Researcher: Our antibody Fv covers a surface of helices and loops on a glutathione binding-like protein from Chamaesiphon sp. VAR_48_metabat_403.

Target: KLGDDGTLQDGYDLDRWMAFLTGDVHPAFCPFFMTARYSTDSSELTKQSIKEASYKLIDRVYQHLDRHLEGKDYVVGNRRTIADAYAFAMIRWGNSLPTGLVNYPNLDRFYHHWREDEGVKRAMEQQQIH

Starting binder: VH: QVQLQESGPGLVAPSQSLSITCTVSGFSSEQVVDNWVRQPPGKGLEWLGMIAEKGITFYNSALKSRLSISKDNSKSQVFLKMNSLHTDDTARYYCARLAPPNKQYWGQGTTLTVSS VL: DIVLTQSPASLSASVGETVTITCRASGNVDLNLAWYQQKQGKSPQLLVYYTSSLQDGVPSRFSGSGSGTQYSLKINSLQPDDFGSYYCQHIFITSTTFGGGTKLEIK

The predicted pose of the binder on its target:
Amino acid sequence: KLGDDGTLQDGYDLDRWMAFLTGDVHPAFCPFFMTARYSTDSSELTKQSIKEASYKLIDRVYQHLDRHLEGKDYVVGNRRTIADAYAFAMIRWGNSLPTGLVNYPNLDRFYHHWREDEGVKRAMEQQQIH
Amino acid sequence: QVQLQESGPGLVAPSQSLSITCTVSGFSSEQVVDNWVRQPPGKGLEWLGMIAEKGITFYNSALKSRLSISKDNSKSQVFLKMNSLHTDDTARYYCARLAPPNKQYWGQGTTLTVSS
Amino acid sequence: DIVLTQSPASLSASVGETVTITCRASGNVDLNLAWYQQKQGKSPQLLVYYTSSLQDGVPSRFSGSGSGTQYSLKINSLQPDDFGSYYCQHIFITSTTFGGGTKLEIK
């Protein structure tokens, strides 16, 4: 089970990190993947401009997550939660950036740590969105 | 052991073109970003541009019109071409490979002199 | 484009002293600031990335700090091997920029 362990602090941390992942990280990638949604103009110039702006949004949330994961294998506490599977999916999207995860060493480490996990692989099937 | 080695012409006349090759050995291909950086004698470092594993390039905006970076993954080589050389382009030219997690590899650099 | 201004341009110090080198950015670089050391005749070597994270193998007497547009590299208790040039660098997904450098010389 990927929920919290029942303590108030772990429950709060899980809610906070899930909110960050769903409310900040996921939306930062939307203009990158779904560029047309962010303009009434379908020209390539406008699409490229929106995509370039997305790099700054992504960098800010990725640096925040990267610093959090320094020295850690788990998003919350020292145990597996649903935040790890969701973080993995959001970090996997970084492989679509021009430079991948080169600028985010802890995200890269986290990605490689979790990519072979059977629970994460199954959760990815449920979370196959941009 | 990972090694990067630049090789180039050494001496080139003004208005001609520069071609420098960076050969990478001892490294498996992964998500990498290869950079070109130059350093004029007695001066600081200047980033020229980069190429990502999938071939996407970015350039120093001041030099972009004269630069081309490409690569041949089958030979583990990265190429820098610079057109319309002037004496100000005299410098030591480095290639540097960035790889996750936060690994950096630099060549020793090769000197280019642009002189009539 | 971001411009990085380092100060001082050169600095003389004795072994055992503590020195601080600064880097000012023309706009907010959001902690994406690295520091490099380059010894005479050698290639640059990364010391600090993301403002304050030490590269593996770098002694803890090196430390980076800063935010926004103002960043510093501090070297405690200088060793003979620390003399050389130092560069700050702004790193971004599509570009990078180096500062003008600071030459640290033995007194």

Modeller: All structures and binding effects here are computed and would need experiments to confirm them. H: and L: mark the binder's heavy and light chains, each numbered sequentially; unprefixed residues are the target's.

Researcher: Rate H:V32Y + L:V29I for binding. Neither valine, each in its chain's CDR1, makes steady target contact.

Modeller: Beneficial, the prediction says, so this becomes the running best. H:Tyr32 only grazes Val102 and L:Ile29 makes no steady contact, leaving the gain largely unexplained.

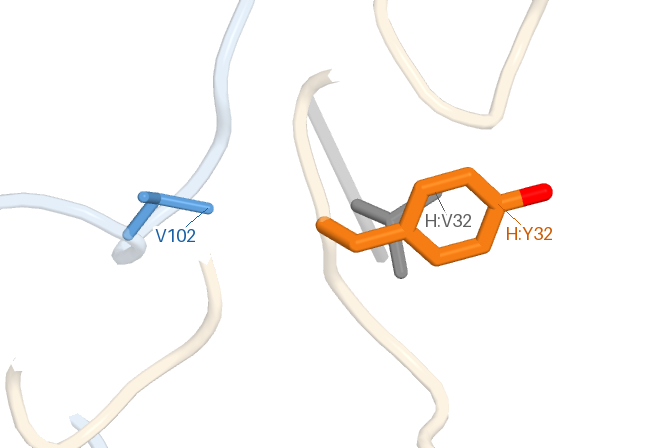
H:V32Y near Val102, with old side chains gray, new ones orange and target residues blue. Here and below, any dashes link polar atoms that lie close in one sampled model; the discussion ignores those that don't recur across predictions.

Researcher: True or false: H:M50V + H:P100E would cost binding. H:Met50 brushes Thr99, and H:Pro100 in CDR-H3 rests on Val102 and Asp108.

Modeller: True, with a large predicted loss and no reliable pose. Glutamate may be repelled by Asp108, though the shorter valine could also matter.

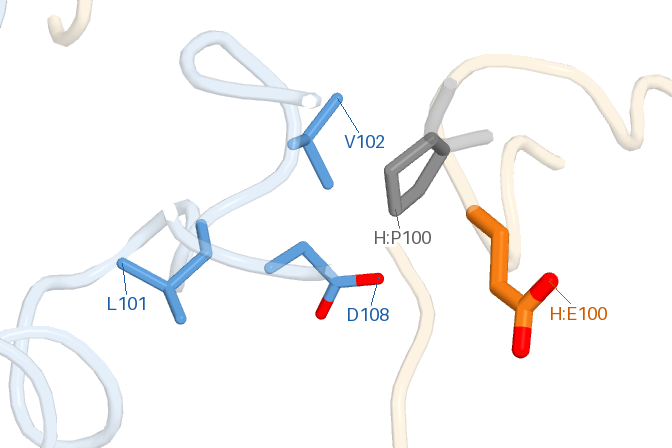
H:P100E with Leu101, Val102 and Asp108.

Researcher: How does binding shift with H:P100R + L:N32S? Besides that proline, this replaces L:Asn32, which hydrogen-bonds to Asp59 and Gln63.

Modeller: It holds about level in the prediction, and the running best stands. H:Arg100 lies against Pro105, L:Ser32 barely reaches Gln63, and H:Gln31 loses its bond to Asn95. New packing of H:Pro101 on Asn103 may compensate.

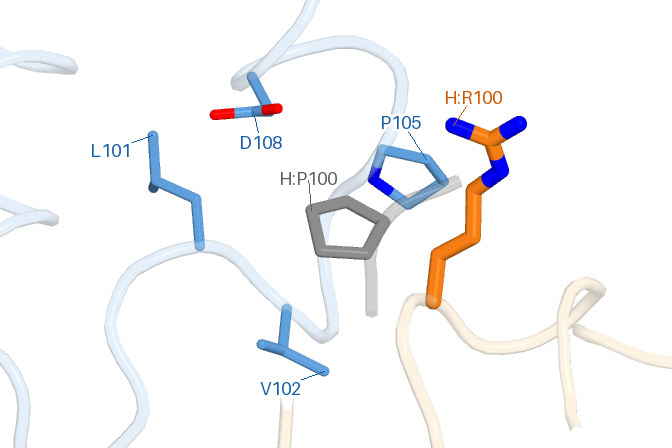
H:P100R with Leu101, Val102, Pro105 and Asp108.

Researcher: How would H:E30Y + H:A99R + H:P100H + L:F92N change engagement? H:Glu30 pairs with Arg115, H:Ala99 grazes Val102, and H:Pro100 meets Val102 and Asp108. L:Phe92 in CDR-L3 covers Tyr55, Lys56 and Asp59.

Modeller: Modelled engagement weakens. H:His100 hydrogen-bonds to Asp108 and H:Arg99 still grazes Val102, but the Arg115 salt bridge goes and L:Asn92 only skims Asn103. Losing the phenyl ring's broad contact plausibly contributes.

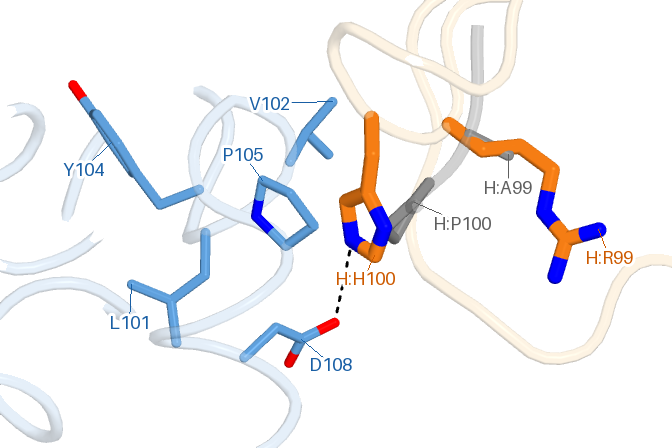
H:P100H + H:A99R with Leu101, Val102, Tyr104, Pro105 and Asp108, the old binder overlaid on the new pose.

Researcher: Rate H:N102R + L:Y50N. H:Asn102 sits against Pro105, and L:Tyr50 in CDR-L2 against Gln63 and Arg67.

Modeller: Most likely neutral for predicted binding, so neither is kept. H:Arg102 still meets Pro105, while L:Asn50 skims Gln63 and Asp66. A new backbone hydrogen bond from L:Asp30 to Arg67 may offset the missing ring.

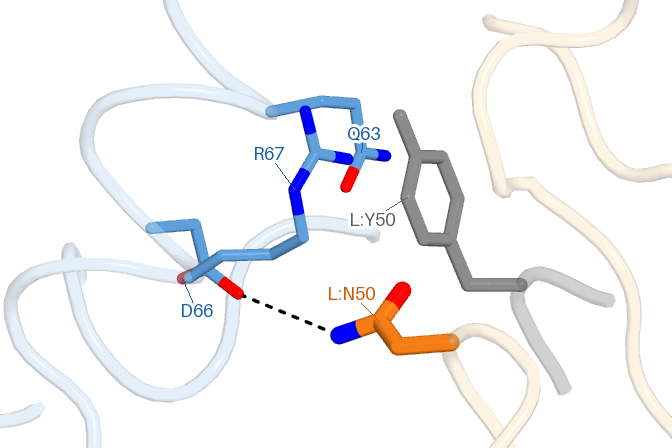
L:Y50N with Gln63, Asp66 and Arg67.

Researcher: True or false: H:V33I + L:N28E would cost binding. H:Val33 packs against Thr99 and Val102; L:Asn28 just reaches Arg60.

Modeller: False; predicted binding is retained, without displacing the running best. Isoleucine, branched like valine, keeps the same partners. L:Glu28 makes no steady contact, so its charge apparently adds little.

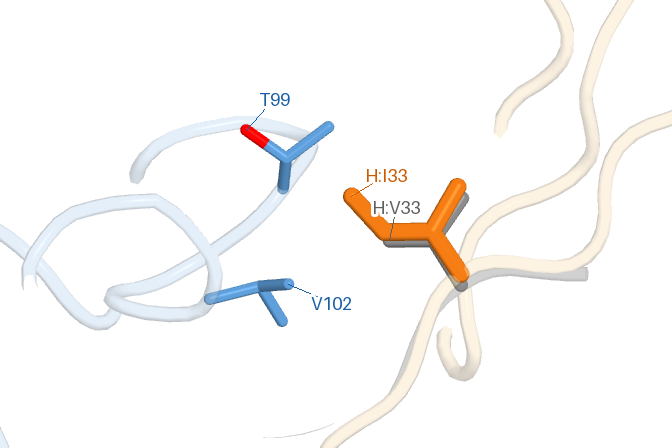
H:V33I with Thr99 and Val102.

Researcher: Does binding shift with H:F58V + L:I91S + L:F92D + L:T94F? H:Phe58 rests on Pro98, L:Ile91 brushes Asn103, L:Phe92 spans Tyr55, Lys56 and Asp59, and L:Thr94 meets Tyr55.

Modeller: The prediction shifts sharply downward. L:Phe94 gains Glu52 and Lys56, but H:Val58 and L:Ser91 lose contact, and L:Asp92 merely grazes the like-charged Asp59. Neighbouring contacts with Arg60, Asp59 and Pro98 go too. One added ring probably cannot replace those removed.

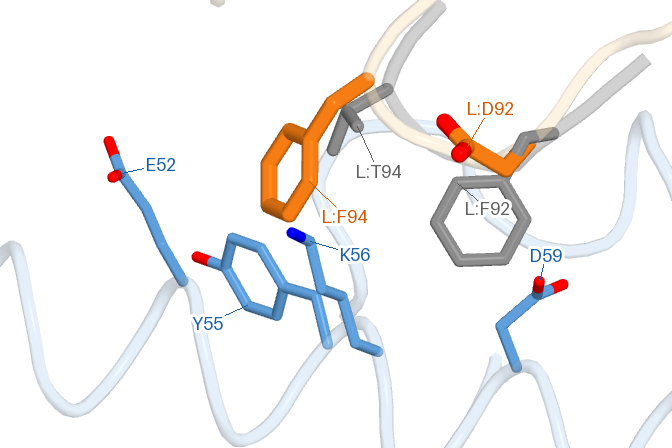
L:T94F + L:F92D with Glu52, Tyr55, Lys56 and Asp59, the old binder overlaid on the new pose.

Researcher: How would H:E30D + H:Q31N + H:P100T + H:N102D affect engagement? H:Glu30 pairs with Arg115, and H:Gln31 hydrogen-bonds to Asn95 and Leu101's backbone. H:Pro100 touches Val102 and Asp108, and H:Asn102 touches Pro105.

Modeller: Computed engagement is about unchanged, and none is kept. Neither aspartate makes steady contact, but H:Asn31 settles on Val102, H:Thr100 on Pro105 and H:Pro101 on Asn103. That repacking may balance the lost polar bonds.

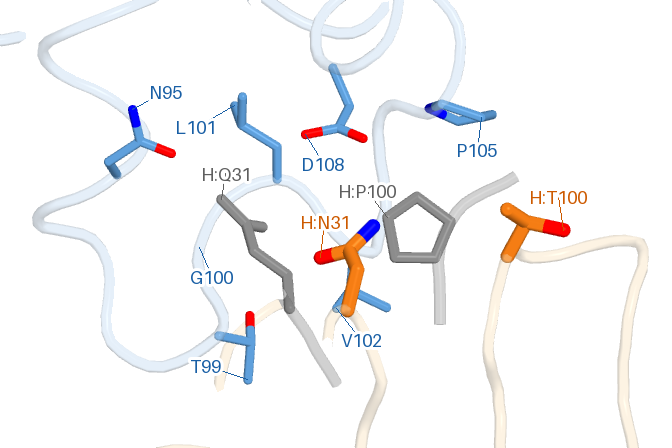
H:Q31N + H:P100T with Asn95, Thr99, Gly100, Leu101, Val102, Pro105 and Asp108.

Researcher: Rate H:I56L + H:L98D + H:P100I + L:I93P. H:Ile56 in CDR-H2 meets Pro98, H:Leu98 brushes Val102, H:Pro100 meets Val102 and Asp108, and L:Ile93 lies against Tyr55 and Pro98.

Modeller: Very harmful in the prediction, with no trustworthy pose to inspect. Proline might distort CDR-L3, or aspartate might suit nonpolar surroundings poorly, but no substitution can be singled out.

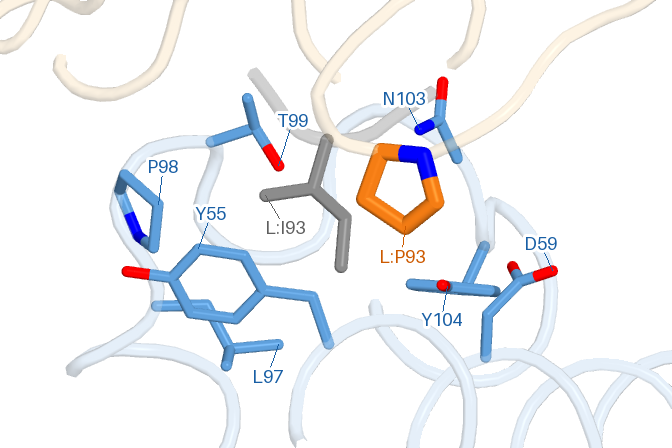
L:I93P with Tyr55, Asp59, Leu97, Pro98, Thr99, Asn103 and Tyr104.

Researcher: True or false: H:Q31P + L:I93G would cost binding. The glutamine bonds to Asn95 and Leu101; the isoleucine touches Tyr55 and Pro98.

Modeller: True, predicted binding falls steeply. The binder docks differently, with H:Pro31 on Tyr55 and L:Gly93 grazing Val102 and Asp108. As with proline at L:93, removing the isoleucine may cost an anchor.

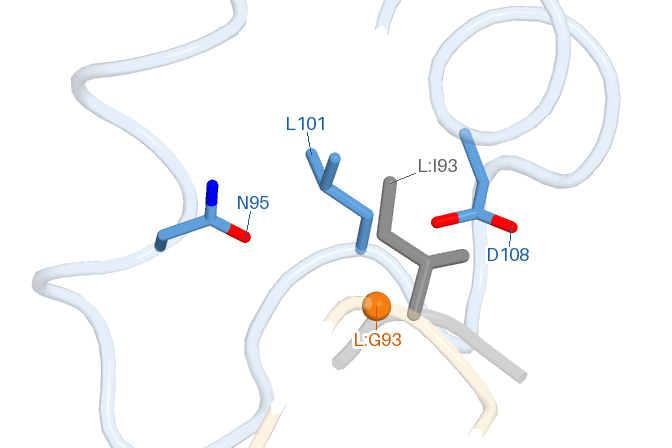
L:I93G with Asn95, Leu101 and Asp108, the old binder overlaid on the new pose.

Researcher: Which way does binding shift with L:N32L + L:F92M? L:Asn32 bonds to Asp59 and Gln63, beside L:Phe92's patch of Tyr55, Lys56 and Asp59.

Modeller: Downward, as modelled. L:Leu32 meets Gln63 but cannot make those bonds, and L:Met92 only skims Asp59. L:Tyr50 gains hydrogen bonds, yet the Arg60 salt bridge and L:Ile93's Pro98 contact disappear. Greasiness alone seems insufficient at L:92.

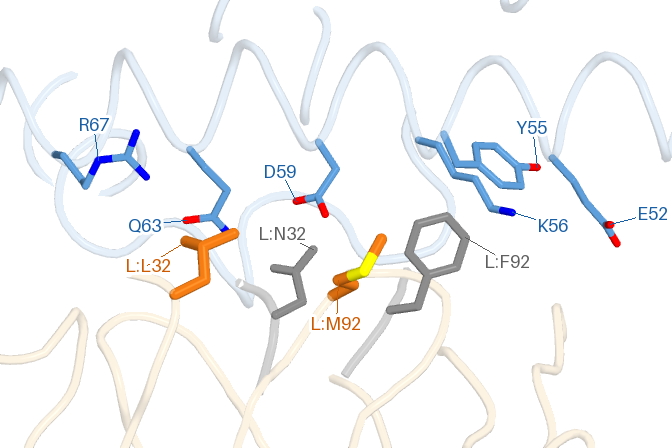
L:F92M + L:N32L with Glu52, Tyr55, Lys56, Asp59, Gln63 and Arg67.

Researcher: How would L:D30N + L:I91S change engagement? L:Asp30 forms that salt bridge with Arg60, and L:Ile91 lightly touches Asn103.

Modeller: It is predicted to weaken. L:Asn30 makes a backbone bond to Arg67, L:Ser91 grazes Gln63, and L:Tyr50 moves toward Asp66. L:Asn32 releases Asp59 and L:Ile93 leaves Pro98, suggesting the light chain slips. Either substitution could be responsible.

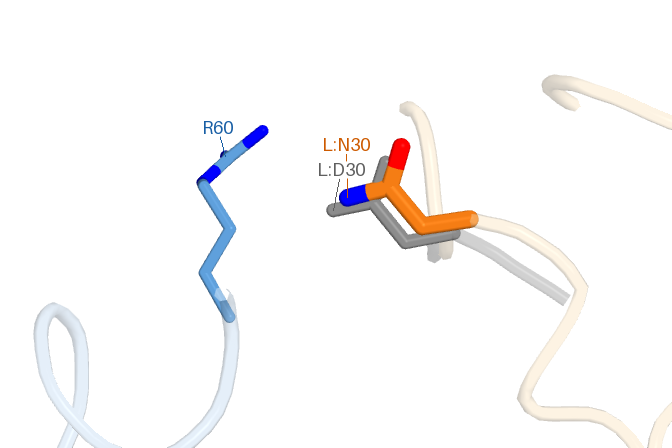
L:D30N with Arg60, the old binder overlaid on the new pose.

Researcher: Rate H:V33L + L:F92V. The valine touches Thr99 and Val102, the phenylalanine Tyr55, Lys56 and Asp59.

Modeller: Strongly harmful to predicted binding. H:Leu33 keeps its partners, whereas L:Val92 scarcely reaches Asp59, and L:Asn32 and L:Ile93 again lose Asp59 and Pro98. The missing ring is the likelier cause.

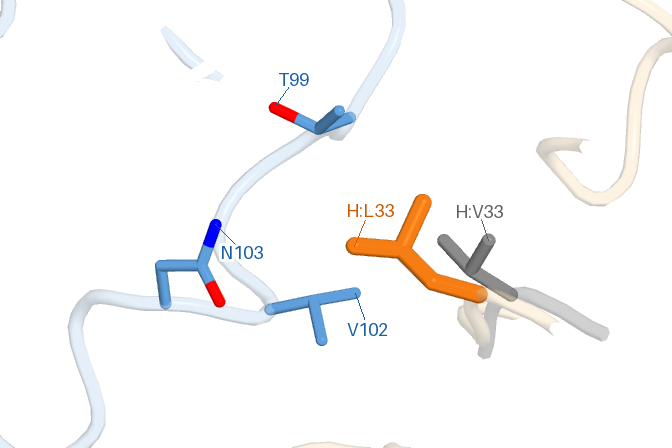
H:V33L with Thr99, Val102 and Asn103.

Researcher: True or false: H:Q31N + L:T96Y would cost binding. H:Gln31 bonds to Asn95 and Leu101, while L:Thr96 in CDR-L3 has no steady partner.

Modeller: False; it gains predicted binding and becomes the running best. H:Asn31 hydrogen-bonds to Asp108, L:Tyr96 to Asn103, and H:Pro100 adds Pro105. Tyrosine plausibly spans a gap threonine cannot. H:Q31N also appears in an earlier neutral trial, though neither isolates it.

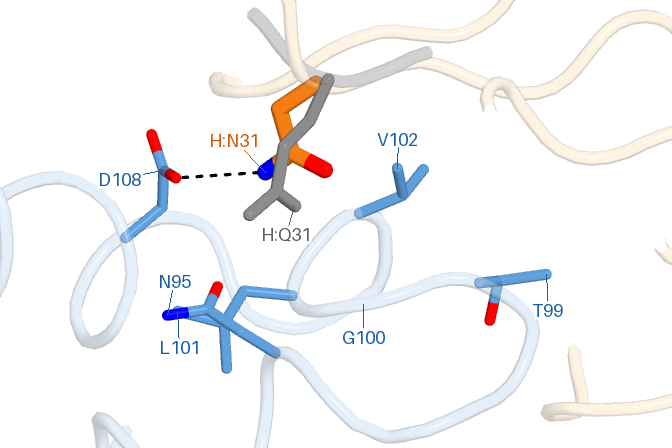
H:Q31N with Asn95, Thr99, Gly100, Leu101, Val102 and Asp108.

Researcher: How does binding shift with H:I56Y + L:T94A? H:Ile56 rests on Pro98 and L:Thr94 on Tyr55.

Modeller: Downward in the prediction. The pose changes, putting H:Tyr56 on Pro105 and leaving L:Ala94 without steady contact. Added bulk at H:56 or lost contact with Tyr55 could explain it.

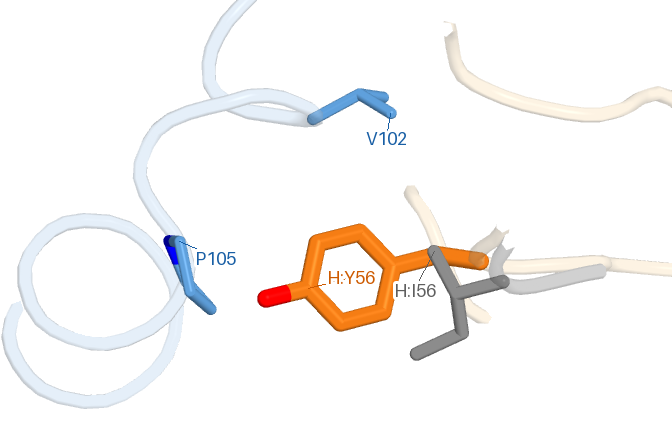
H:I56Y with Val102 and Pro105, the old binder overlaid on the new pose.

Researcher: How would H:I56D + H:P101I + L:D30G + L:S53K change engagement? H:Ile56 meets Pro98, H:Pro101 now only grazes Pro105, L:Asp30 pairs with Arg60, and L:Ser53 brushes Arg67.

Modeller: Predicted engagement strengthens, giving a new running best. H:Ile101 packs against Val102, Asn103 and Pro105 and bonds backbone to backbone with Val102, perhaps using the amide hydrogen proline lacks. L:Lys53 forms a salt bridge with Glu70, and L:Tyr50 bonds to Asn103's backbone. Together these apparently outweigh H:Asp56 barely reaching Pro98 and L:Gly30 losing Arg60.

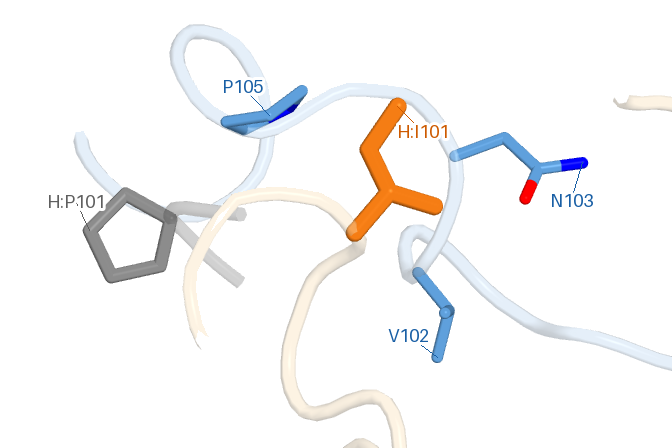
H:P101I with Val102, Asn103 and Pro105, the old binder overlaid on the new pose.

Researcher: Which design is best overall?

Modeller: That one, carrying H:Q31N + H:V32Y + H:I56D + H:P101I + L:V29I + L:D30G + L:S53K + L:T96Y. Its predicted binding is far better than the start's, with a confidently modelled interface.

Final binder: VH: QVQLQESGPGLVAPSQSLSITCTVSGFSSENYVDNWVRQPPGKGLEWLGMIAEKGDTFYNSALKSRLSISKDNSKSQVFLKMNSLHTDDTARYYCARLAPINKQYWGQGTTLTVSS VL: DIVLTQSPASLSASVGETVTITCRASGNIGLNLAWYQQKQGKSPQLLVYYTSKLQDGVPSRFSGSGSGTQYSLKINSLQPDDFGSYYCQHIFITSYTFGGGTKLEIK

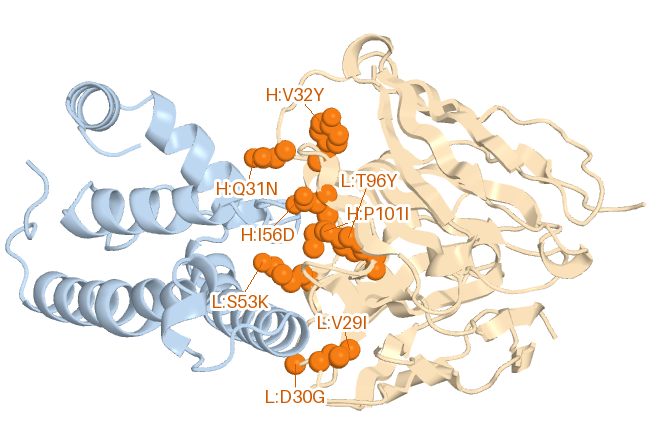
The final complex, with target pale blue, binder pale orange and side chains differing from the start as orange spheres.

Researcher: What does this target want from a binder?

Modeller: The predictions favor close packing along the stretch from Pro98 to Pro105: a branched nonpolar residue at H:33, methionine at H:50, phenylalanine at H:58, isoleucine at H:101 and tyrosine at L:96, with hydrogen bonds to Val102's backbone and Asn103. Around Tyr55 they favor L:Phe92, L:Ile93 and L:Thr94, with L:Ile91 on Asn103 and L:Asn32 bonding to Asp59 and Gln63.

Complementary polar pairs complete the site: H:Glu30 with Arg115, H:Asn31 with Asp108 and L:Lys53 with Glu70. The Arg60 salt bridge appears dispensable.

The predictions argue against replacing L:Phe92 or L:Ile93, putting serine at L:91, or placing glutamate at H:100 near Asp108. Every trial combines substitutions, so these individual preferences remain inferences.